Student: The target is imidazole glycerol-phosphate synthase, with this sequence: MIVRKNDEDERESTNESARGGMDARERRERAKTGKSSLEQISRVYGNQAVVVSIDPRRVYVNDPDDVPYKVIRVTNPGPNGEEYAWYQCTVSGGREGRPIGAYELAKAVEELGAGEILLNCIDCDGQGKGFDTDLVKLISDSVGIPVIASSGAGTPEHFSEVFETTNASAALAAGIFHRKEVPIQSVKEHLLEKSIEVRM

The starting minibinder is: GPAREVWREEDGEMVVTIYLREADDPDDIVIEANIHFPDDVDGDPLRKIISVSPKEDVPRDLERVKRFARGLAEVDKEMARRN

A model of the two together, with the target as the first chain:
């Protein structure tokens, strides 16, 4: 399930095209709710848009100068009190890190012409404790293409948090909706109450 | 739907594989490119790249995905060498 944030230009265009009712594209997009996340994202943000999945984990450091990657000050210190971290790209479902920074990769995929980035937080996956907003903010502030926040949501409040504190264009969760723990409508109603406009 | 491999390129450092598979809309095709290290081609890809293409546009869109995936594979090699 994907919750997609509206913007002013997209909303205005959609309103004009929907004057005579919901068109066939809108019906197909609604019918595709619950389909592969990457496939649905590619369709919504443009025909032939290239979507790249990035699956980073957080790596804590004591000194930003100890690594050649973009380092941020994290809101939650590491196990040994580390106040800084970078994000490392992983393989094998997050079990193996590679010497490639997620920030650096995101900049490169934008330069190569990617249409969107699906950003999975390995450390938050399946936890239900919220998105990694430090990660999502870092990446969504760094590129001009849409960034989709993924992994970690457990409540409607997690969705409002990520949209209020980052530039994410969409947020995605599967576990809580698949198990029917949180209805998607409850998330959309919460976002409406906080004046966050989303595609219904 | 079953994926069909339509392209593969290997250079000793990376393997790029491109598949076509059915999209949910029968008028569309999913083009999926995967980038692997050569010793890990059966595992999860290092990079997964997705584009949904109308069937009539697949020749054009496949070439675009090939160029993108080759470029990204070169970026991945360069980043790995620096570190």
């Amino acid at each position: 399930m994907i919750v997609r944030k509206n913007d002013e230009d997209e909303r205005e265009s959609t309103n004009e095209s929907a004057r005579g009712g919901m068109d066939a594209r809108e019906r197909r997009e609604r019918a595709k709710t619950g389909k592969s996340s990457l496939e649905q994202i590619s369709r919504v943000y443009g025909n032939q848009a290239v979507v790249v999945s990035i699956d980073p984990r957080r790596v804590y450091v004591n000194d930003p100068d100890d690594v050649p990657y973009k380092v941020i000050r994290v809101t939650n210190p590491g196990p040994n009190g580390e106040e800084y971290a970078w994000y490392q790209c992983t393989v094998s479902g997050g079990r193996e890190g590679r010497p490639i920074g997620a920030y650096e990769l995101a900049k490169a995929v934008e330069e190569l012409g990617a249409g969107e980035i699906l950003l999975n937080c390995i450390d938050c996956d399946g936890q239900g404790k919220g998105f990694d907003t430090d990660l999502v903010k870092l990446i969504s502030d760094s590129v001009g293409i849409p960034v989709i926040a993924s992994s970690g949501a457990g409540t409607p409040e997690h969705f409002s948090e990520v949209f209020e504190t980052t530039n994410a264009s969409a947020a995605l969760a599967a576990g809580i909706f698949h198990r029917k723990e949180v209805p998607i409508q409850s998330v959309k109603e919460h976002l409406l109450e906080k004046s966050i406009e989303v595609r219904m | 739907g079953p994926a069909r491999e339509v392209w593969r390129e290997e250079d000793g450092e990376m393997v790029v594989t491109i598949y076509l598979r059915e999209a949910d809309d029968p008028d569309d095709i999913v083009i999926e490119a995967n980038i692997h290290f050569p010793d890990d081609v059966d595992g999860d890809p290092l990079r997964k790249i997705i584009s949904v293409s109308p069937k009539e546009d697949v020749p054009r869109d496949l070439e675009r995905v090939k160029r993108f995936a080759r470029g990204l594979a070169e970026v991945d090699k360069e980043m790995a060498r620096r570190n």

Tutor: All the structures and binding outcomes we discuss are computed predictions, not measurements.

Student: Is A23K/I50F tolerated without loss of affinity?

Tutor: Yes, and predicted affinity even improves, so this mutant becomes the reference. On binder strand 4, Phe50 keeps isoleucine's backbone hydrogen bond to target Val51 and its packing against target Leu38. The binder's loop residue Ala23 grazes target Glu39, whereas Lys23 has no lasting partner. The larger ring may cover Leu38 better, though neither substitution is tested alone.

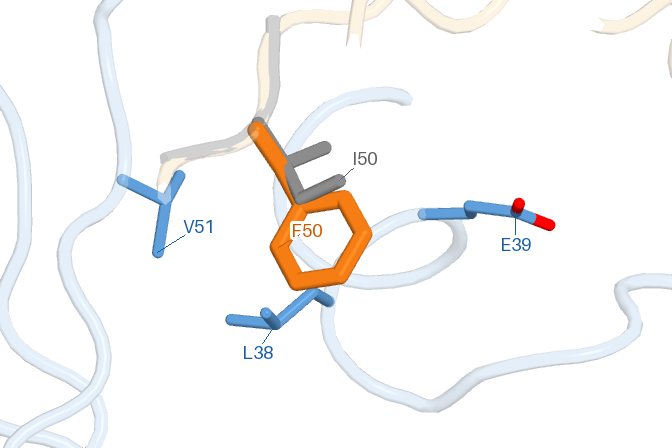
I50F beside target Leu38, Glu39 and Val51, with the old side chain gray, the new one orange and target residues blue. Throughout, dashed lines are the polar contacts of just the one model drawn; the description keeps to bonds found in a majority of the models.

Student: Would you label D40M/I49V/R60L beneficial, detrimental or neutral?

Tutor: Detrimental, with a large predicted loss. In the reference, the binder's loop Asp40, strand Ile49 and helix Arg60 only brush the target, at Arg98, Val50 to Val52, and Gln48 respectively. The mutant cannot be placed reliably on the target, and such light contacts don't explain why.

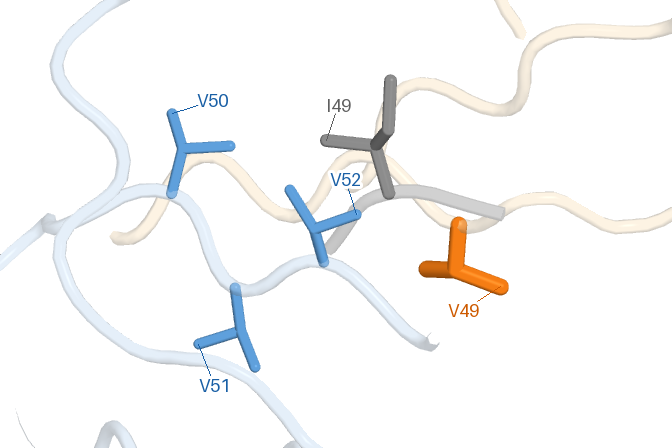
I49V overlaid on the reference pose, with target Val50, Val51 and Val52.

Student: Is R47V likely to strengthen binding?

Tutor: No, it is predicted to weaken it greatly. Binder Arg47, on strand 4, rests against target Cys89 and Leu105, and with valine no dependable binding arrangement emerges. In this reference, the short side chain may leave that nonpolar surface poorly covered.

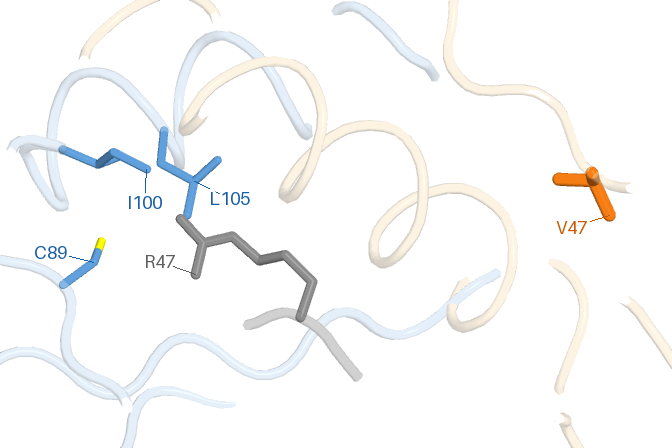
R47V overlaid on the reference pose, with target Cys89, Ile100 and Leu105.

Student: What verdict would you give P45W/R64Y/V65L?

Tutor: Unfavourable; modelled binding drops sharply, and the binder's placement becomes uncertain. In the reference, Arg64 on binder helix 1 hydrogen-bonds to the backbone of target Gln48. Binder Pro45, in a loop, skims target Val91, and binder Val65 has no stable target contact. All three replacements add bulk, so crowding is possible, but none can be singled out.

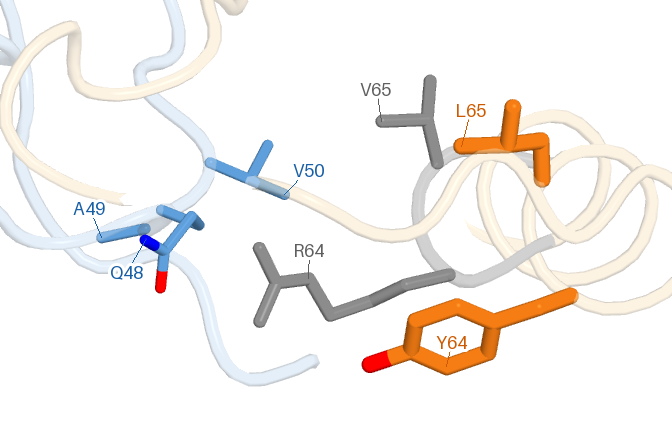
R64Y/V65L overlaid on the reference pose, with target Gln48, Ala49 and Val50.

Student: Should I prioritize R47V/F68V when choosing binders to make?

Tutor: No, predicted binding falls steeply, with no clear docking position. Phe68, on binder helix 1, normally nestles among target Val50, Val52, Leu112, Gly113 and Ala114. Valine would probably underfill that hydrophobic patch, but R47V alone is already very damaging here, so the cost of F68V is unknown.

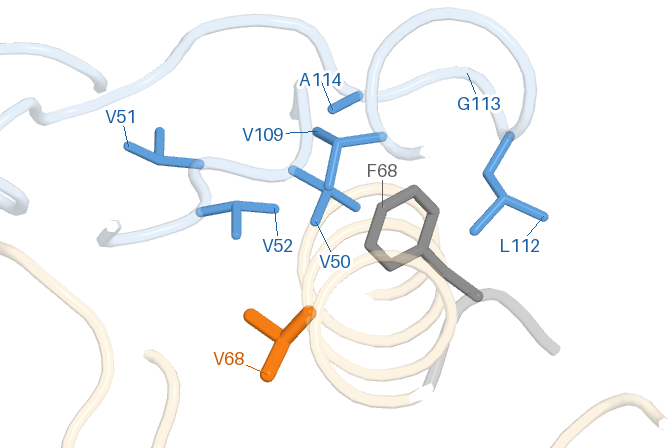
F68V overlaid on the reference pose, with target Val50, Val52, Leu112 and Ala114.

Student: Suppose F50I/D61A were introduced. What would happen to binding?

Tutor: It would be expected to weaken greatly. The binder gives up the ring against target Leu38 and the helix aspartate against target Gln48, and no reliable complex is predicted. The starting design docks with Ile50, so losing the ring may not be the whole explanation.

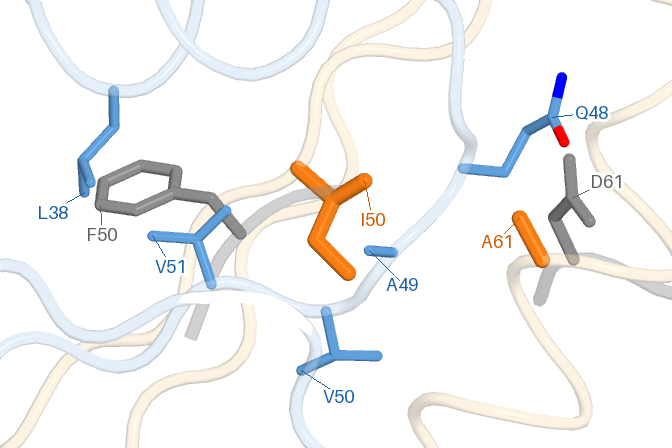
F50I/D61A overlaid on the reference pose, with target Leu38, Gln48 and Val51.

Student: Can the binder take K48Q/I49K/D61E without losing affinity?

Tutor: No, much of the predicted affinity is lost, along with any definite placement. In the reference, binder Lys48 pairs backbone to backbone with target Ser53, and binder Asp61 leans on target Gln48. Binder Ile49 lies lightly against target Val50 to Val52. A charge beside those valines could be costly, although the other substitutions may contribute.

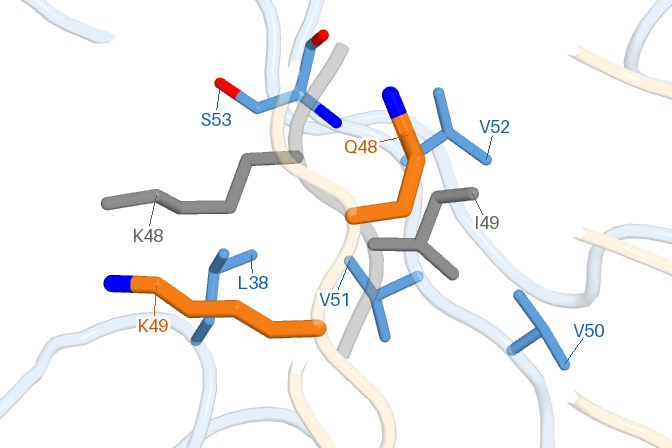
K48Q/I49K overlaid on the reference pose, with target Leu38 and Val50 to Ser53.

Student: Which label fits K23R/V30W/L46I: beneficial, detrimental or neutral?

Tutor: Neutral in the predictions, so the reference stays. On binder strand 4, Ile46 meets target Val91 as leucine does, suggesting that either aliphatic shape suits it. Binder positions 23 and 30 make no persistent target contact before or after.

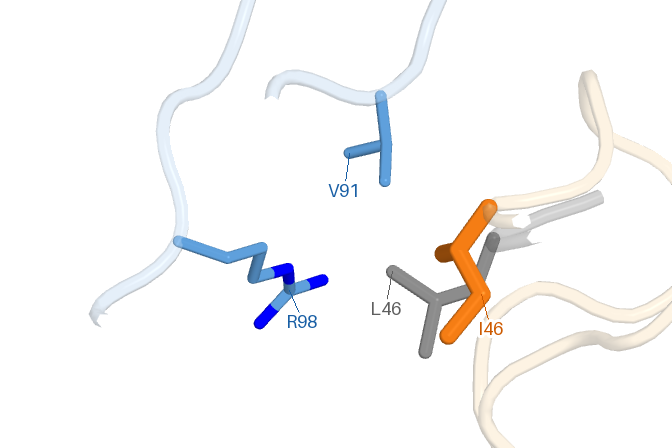
L46I with target Val91 and Arg98.

Student: Is R64Q likely to improve binding?

Tutor: No, it is predicted to be about neutral, and it isn't kept. Binder Arg64 lies against target Gln48 and hydrogen-bonds to its backbone, whereas Gln64 only grazes it and the binder shifts. That hydrogen bond seems dispensable here.

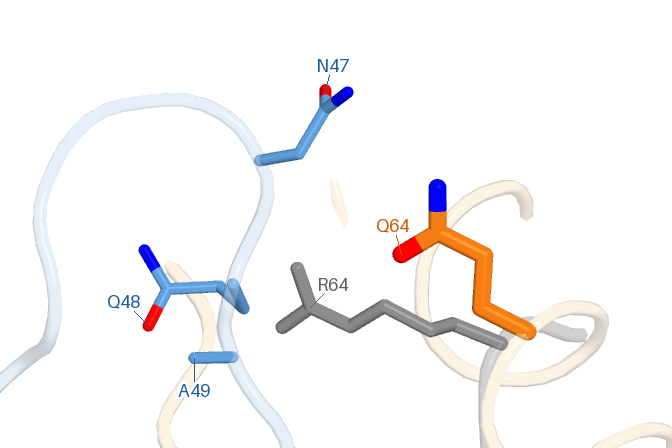
R64Q with target Asn47, Gln48 and Ala49.

Student: What is your verdict on P45F/I49W/V52H?

Tutor: Unfavourable; computed binding goes far down, leaving no trustworthy arrangement. The original binder residues touch the target only lightly: Pro45 at Val91, Ile49 along the valine stretch, and Val52 at Asn47 and Gln48. Light contact need not mean spare room, and these larger rings may disturb the strand pairing.

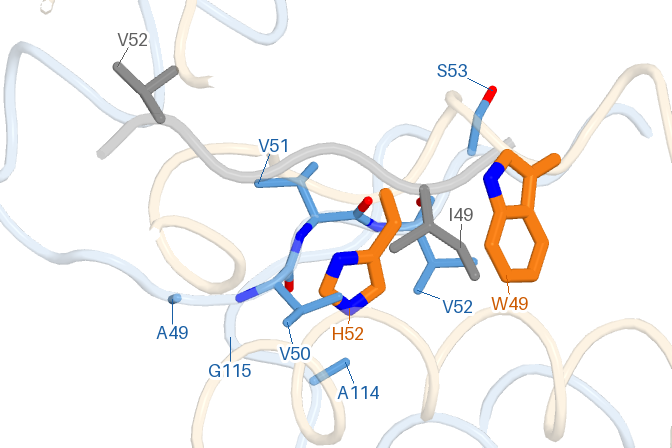
I49W/V52H overlaid on the reference pose, with target Ala49 to Ser53 and Ala114.

Student: Does D44G deserve priority?

Tutor: Yes, predicted binding rises, and this mutant becomes the reference. The binder's loop Asp44 sits against target Ser92 and hydrogen-bonds to the backbone of target Gly93, while glycine merely brushes Ser92. Elsewhere, binder Asp40 gains a hydrogen bond to Ser92 and binder Ala80 reaches target Ile100, though binder Asn83 loses its hydrogen bond to target Tyr69. Glycine's flexibility may let the loop settle more favourably.

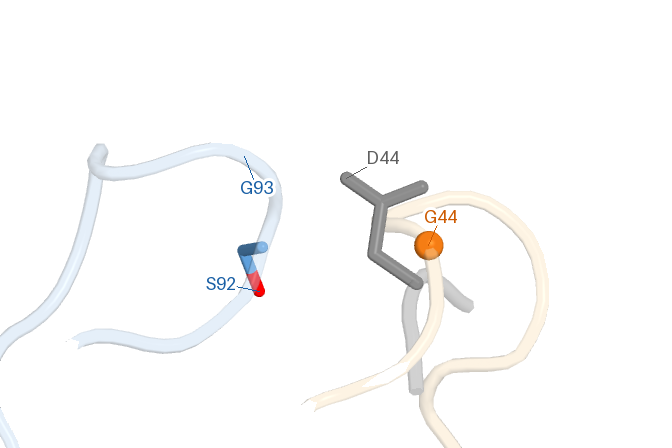
D44G with target Ser92 and Gly93.

Student: What would happen if K23A/R47V/D76L were introduced?

Tutor: Binding is predicted to improve, making this the reference. On binder helix 1, position 76 trades a salt bridge with target Arg98 for hydrophobic packing against target Ile100. Binder Val47 only skims target Val52, Ser53 and Leu105, but removes a positive charge near Arg98, which now pairs with binder Asp40. Binder position 23 still just grazes target Glu39.

Student: How does that square with R47V alone?

Tutor: The surroundings differ. With Gly44 present, Arg47 sits close to a like charge, and Leu76 may now supply packing that valine cannot. This is an inference, since no substitution is isolated in this background.

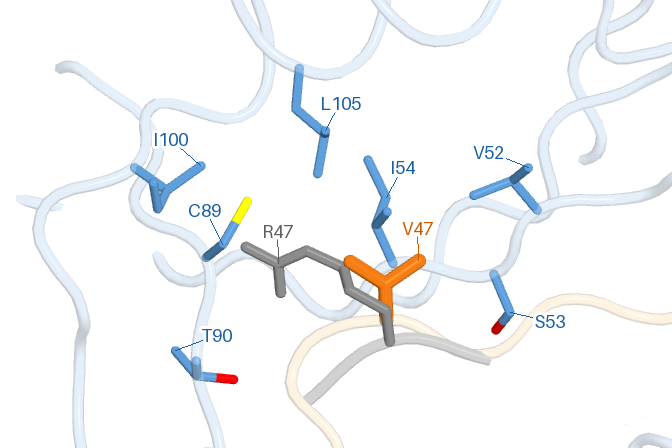
R47V with target Val52, Ser53, Ile100 and Leu105.

Student: Is F50I/V52T/G71A tolerated with affinity intact?

Tutor: No, predicted affinity falls a long way, and the binder sits differently. In the reference, binder Phe50 lies against target Leu38 and Ser53 and pairs with target Val51, while binder Val52 meets target Glu39 and Ser42. Neither Ile50 nor Thr52 holds a contact, although Ala71 on the binder helix presses more closely on target Leu112 than glycine does. Either poorer strand packing or the added methyl could move the binder.

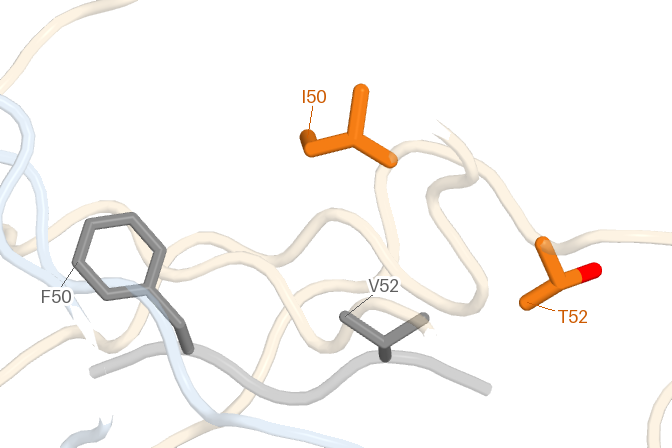
F50I/V52T with the old binder overlaid on the new pose and no target residue near enough to draw.

Student: Is D24Y/G43S/K48V beneficial, detrimental or neutral?

Tutor: Neutral, as modelled, so it isn't carried forward. In the binder's loops, Tyr24 removes a like charge near target Glu39 and bonds to it through the backbone, while Ser43 keeps a hydrogen bond to target Ser92 and adds packing there and at target Val91. Binder Val48 retains the main-chain pairing with target Ser53. The extra contacts bring no evident gain.

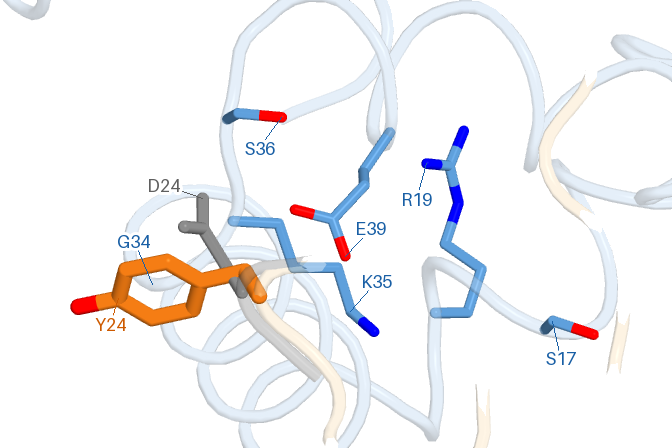
D24Y with target Lys35, Ser36 and Glu39.

Student: Would R64Y/L76I be likely to strengthen binding?

Tutor: No, expect much weaker binding, with no well-defined complex. It replaces binder Arg64, bonded to the backbone of target Gln48, and binder Leu76, which covers target Ile100. Since glutamine is tolerated at 64, tyrosine's bulk or isoleucine's branching in a helix seems a likelier cause than the lost bond.

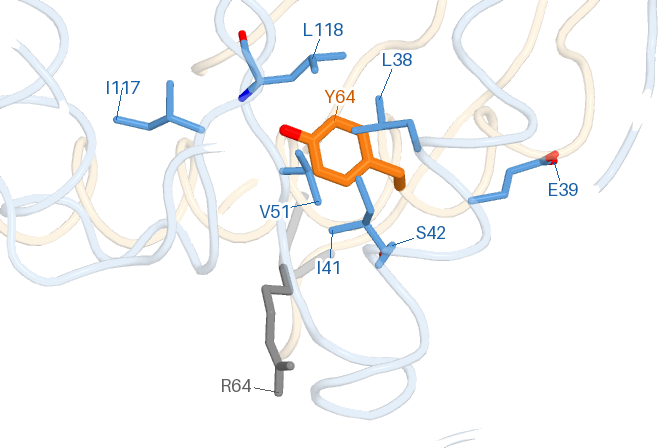
R64Y overlaid on the reference pose, with target Leu38, Glu39, Ser42 and Val51.

Student: How would you judge D28A/S51A?

Tutor: Unfavourable; predicted binding drops heavily, and the docking is unresolved. Ser51, on binder strand 4, hydrogen-bonds to the backbone of target Ala49, whereas binder Asp28 has no consistent target partner. Losing the hydroxyl may loosen the strand, though an effect of D28A on the binder's fold can't be excluded.

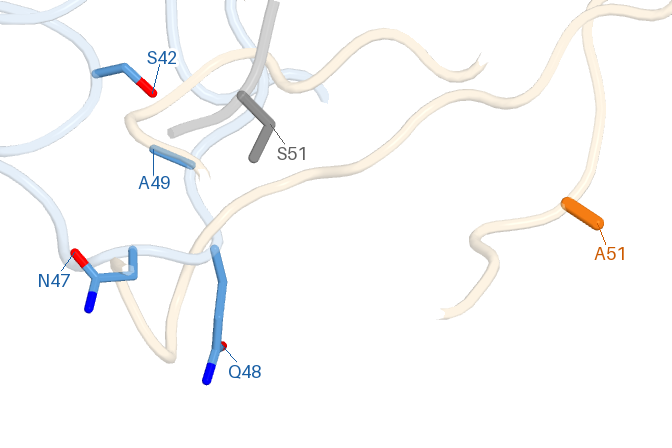
S51A overlaid on the reference pose, with target Ser42, Asn47, Gln48 and Ala49.

Student: Which design comes out best overall?

Tutor: The K23A/R47V/D76L mutant, which differs from the start by D44G/R47V/I50F/D76L. It is predicted to bind far better than the start, with a confidently modelled interface. Its sequence is: GPAREVWREEDGEMVVTIYLREADDPDDIVIEANIHFPDDVDGGPLVKIFSVSPKEDVPRDLERVKRFARGLAEVLKEMARRN

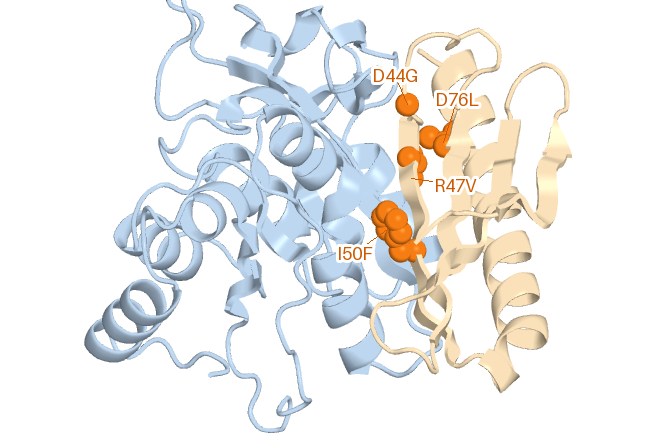
The whole final complex, with the target pale blue, the binder pale orange and side chains that differ from the start as orange spheres.

Student: So what does this target want from a binder?

Tutor: The predictions favor a binder strand paired with the target's own. The backbones of binder Lys48 and Phe50 bond to target Ser53 and Val51, and binder Ser51 offers a hydroxyl to target Ala49. Nonpolar side chains support this: an aromatic at 50 against target Leu38, leucine or isoleucine at 46 against target Val91, and valine at 52 beside target Glu39 and Ser42.

They also favor a hydrophobic face on the binder helix, with Phe68 and Leu72 around target Leu112, and Leu76 and Met79 on target Ile100. The binder loop does best with glycine at 44, in a design where Asp40 pairs with target Arg98.

They argue against shortening binder Arg47 without the accompanying changes seen here. On the less certain evidence of combined substitutions, avoid aromatics at 45 or 64, charge or bulk at 49, and removing the Phe50 ring or the Ser51 hydroxyl.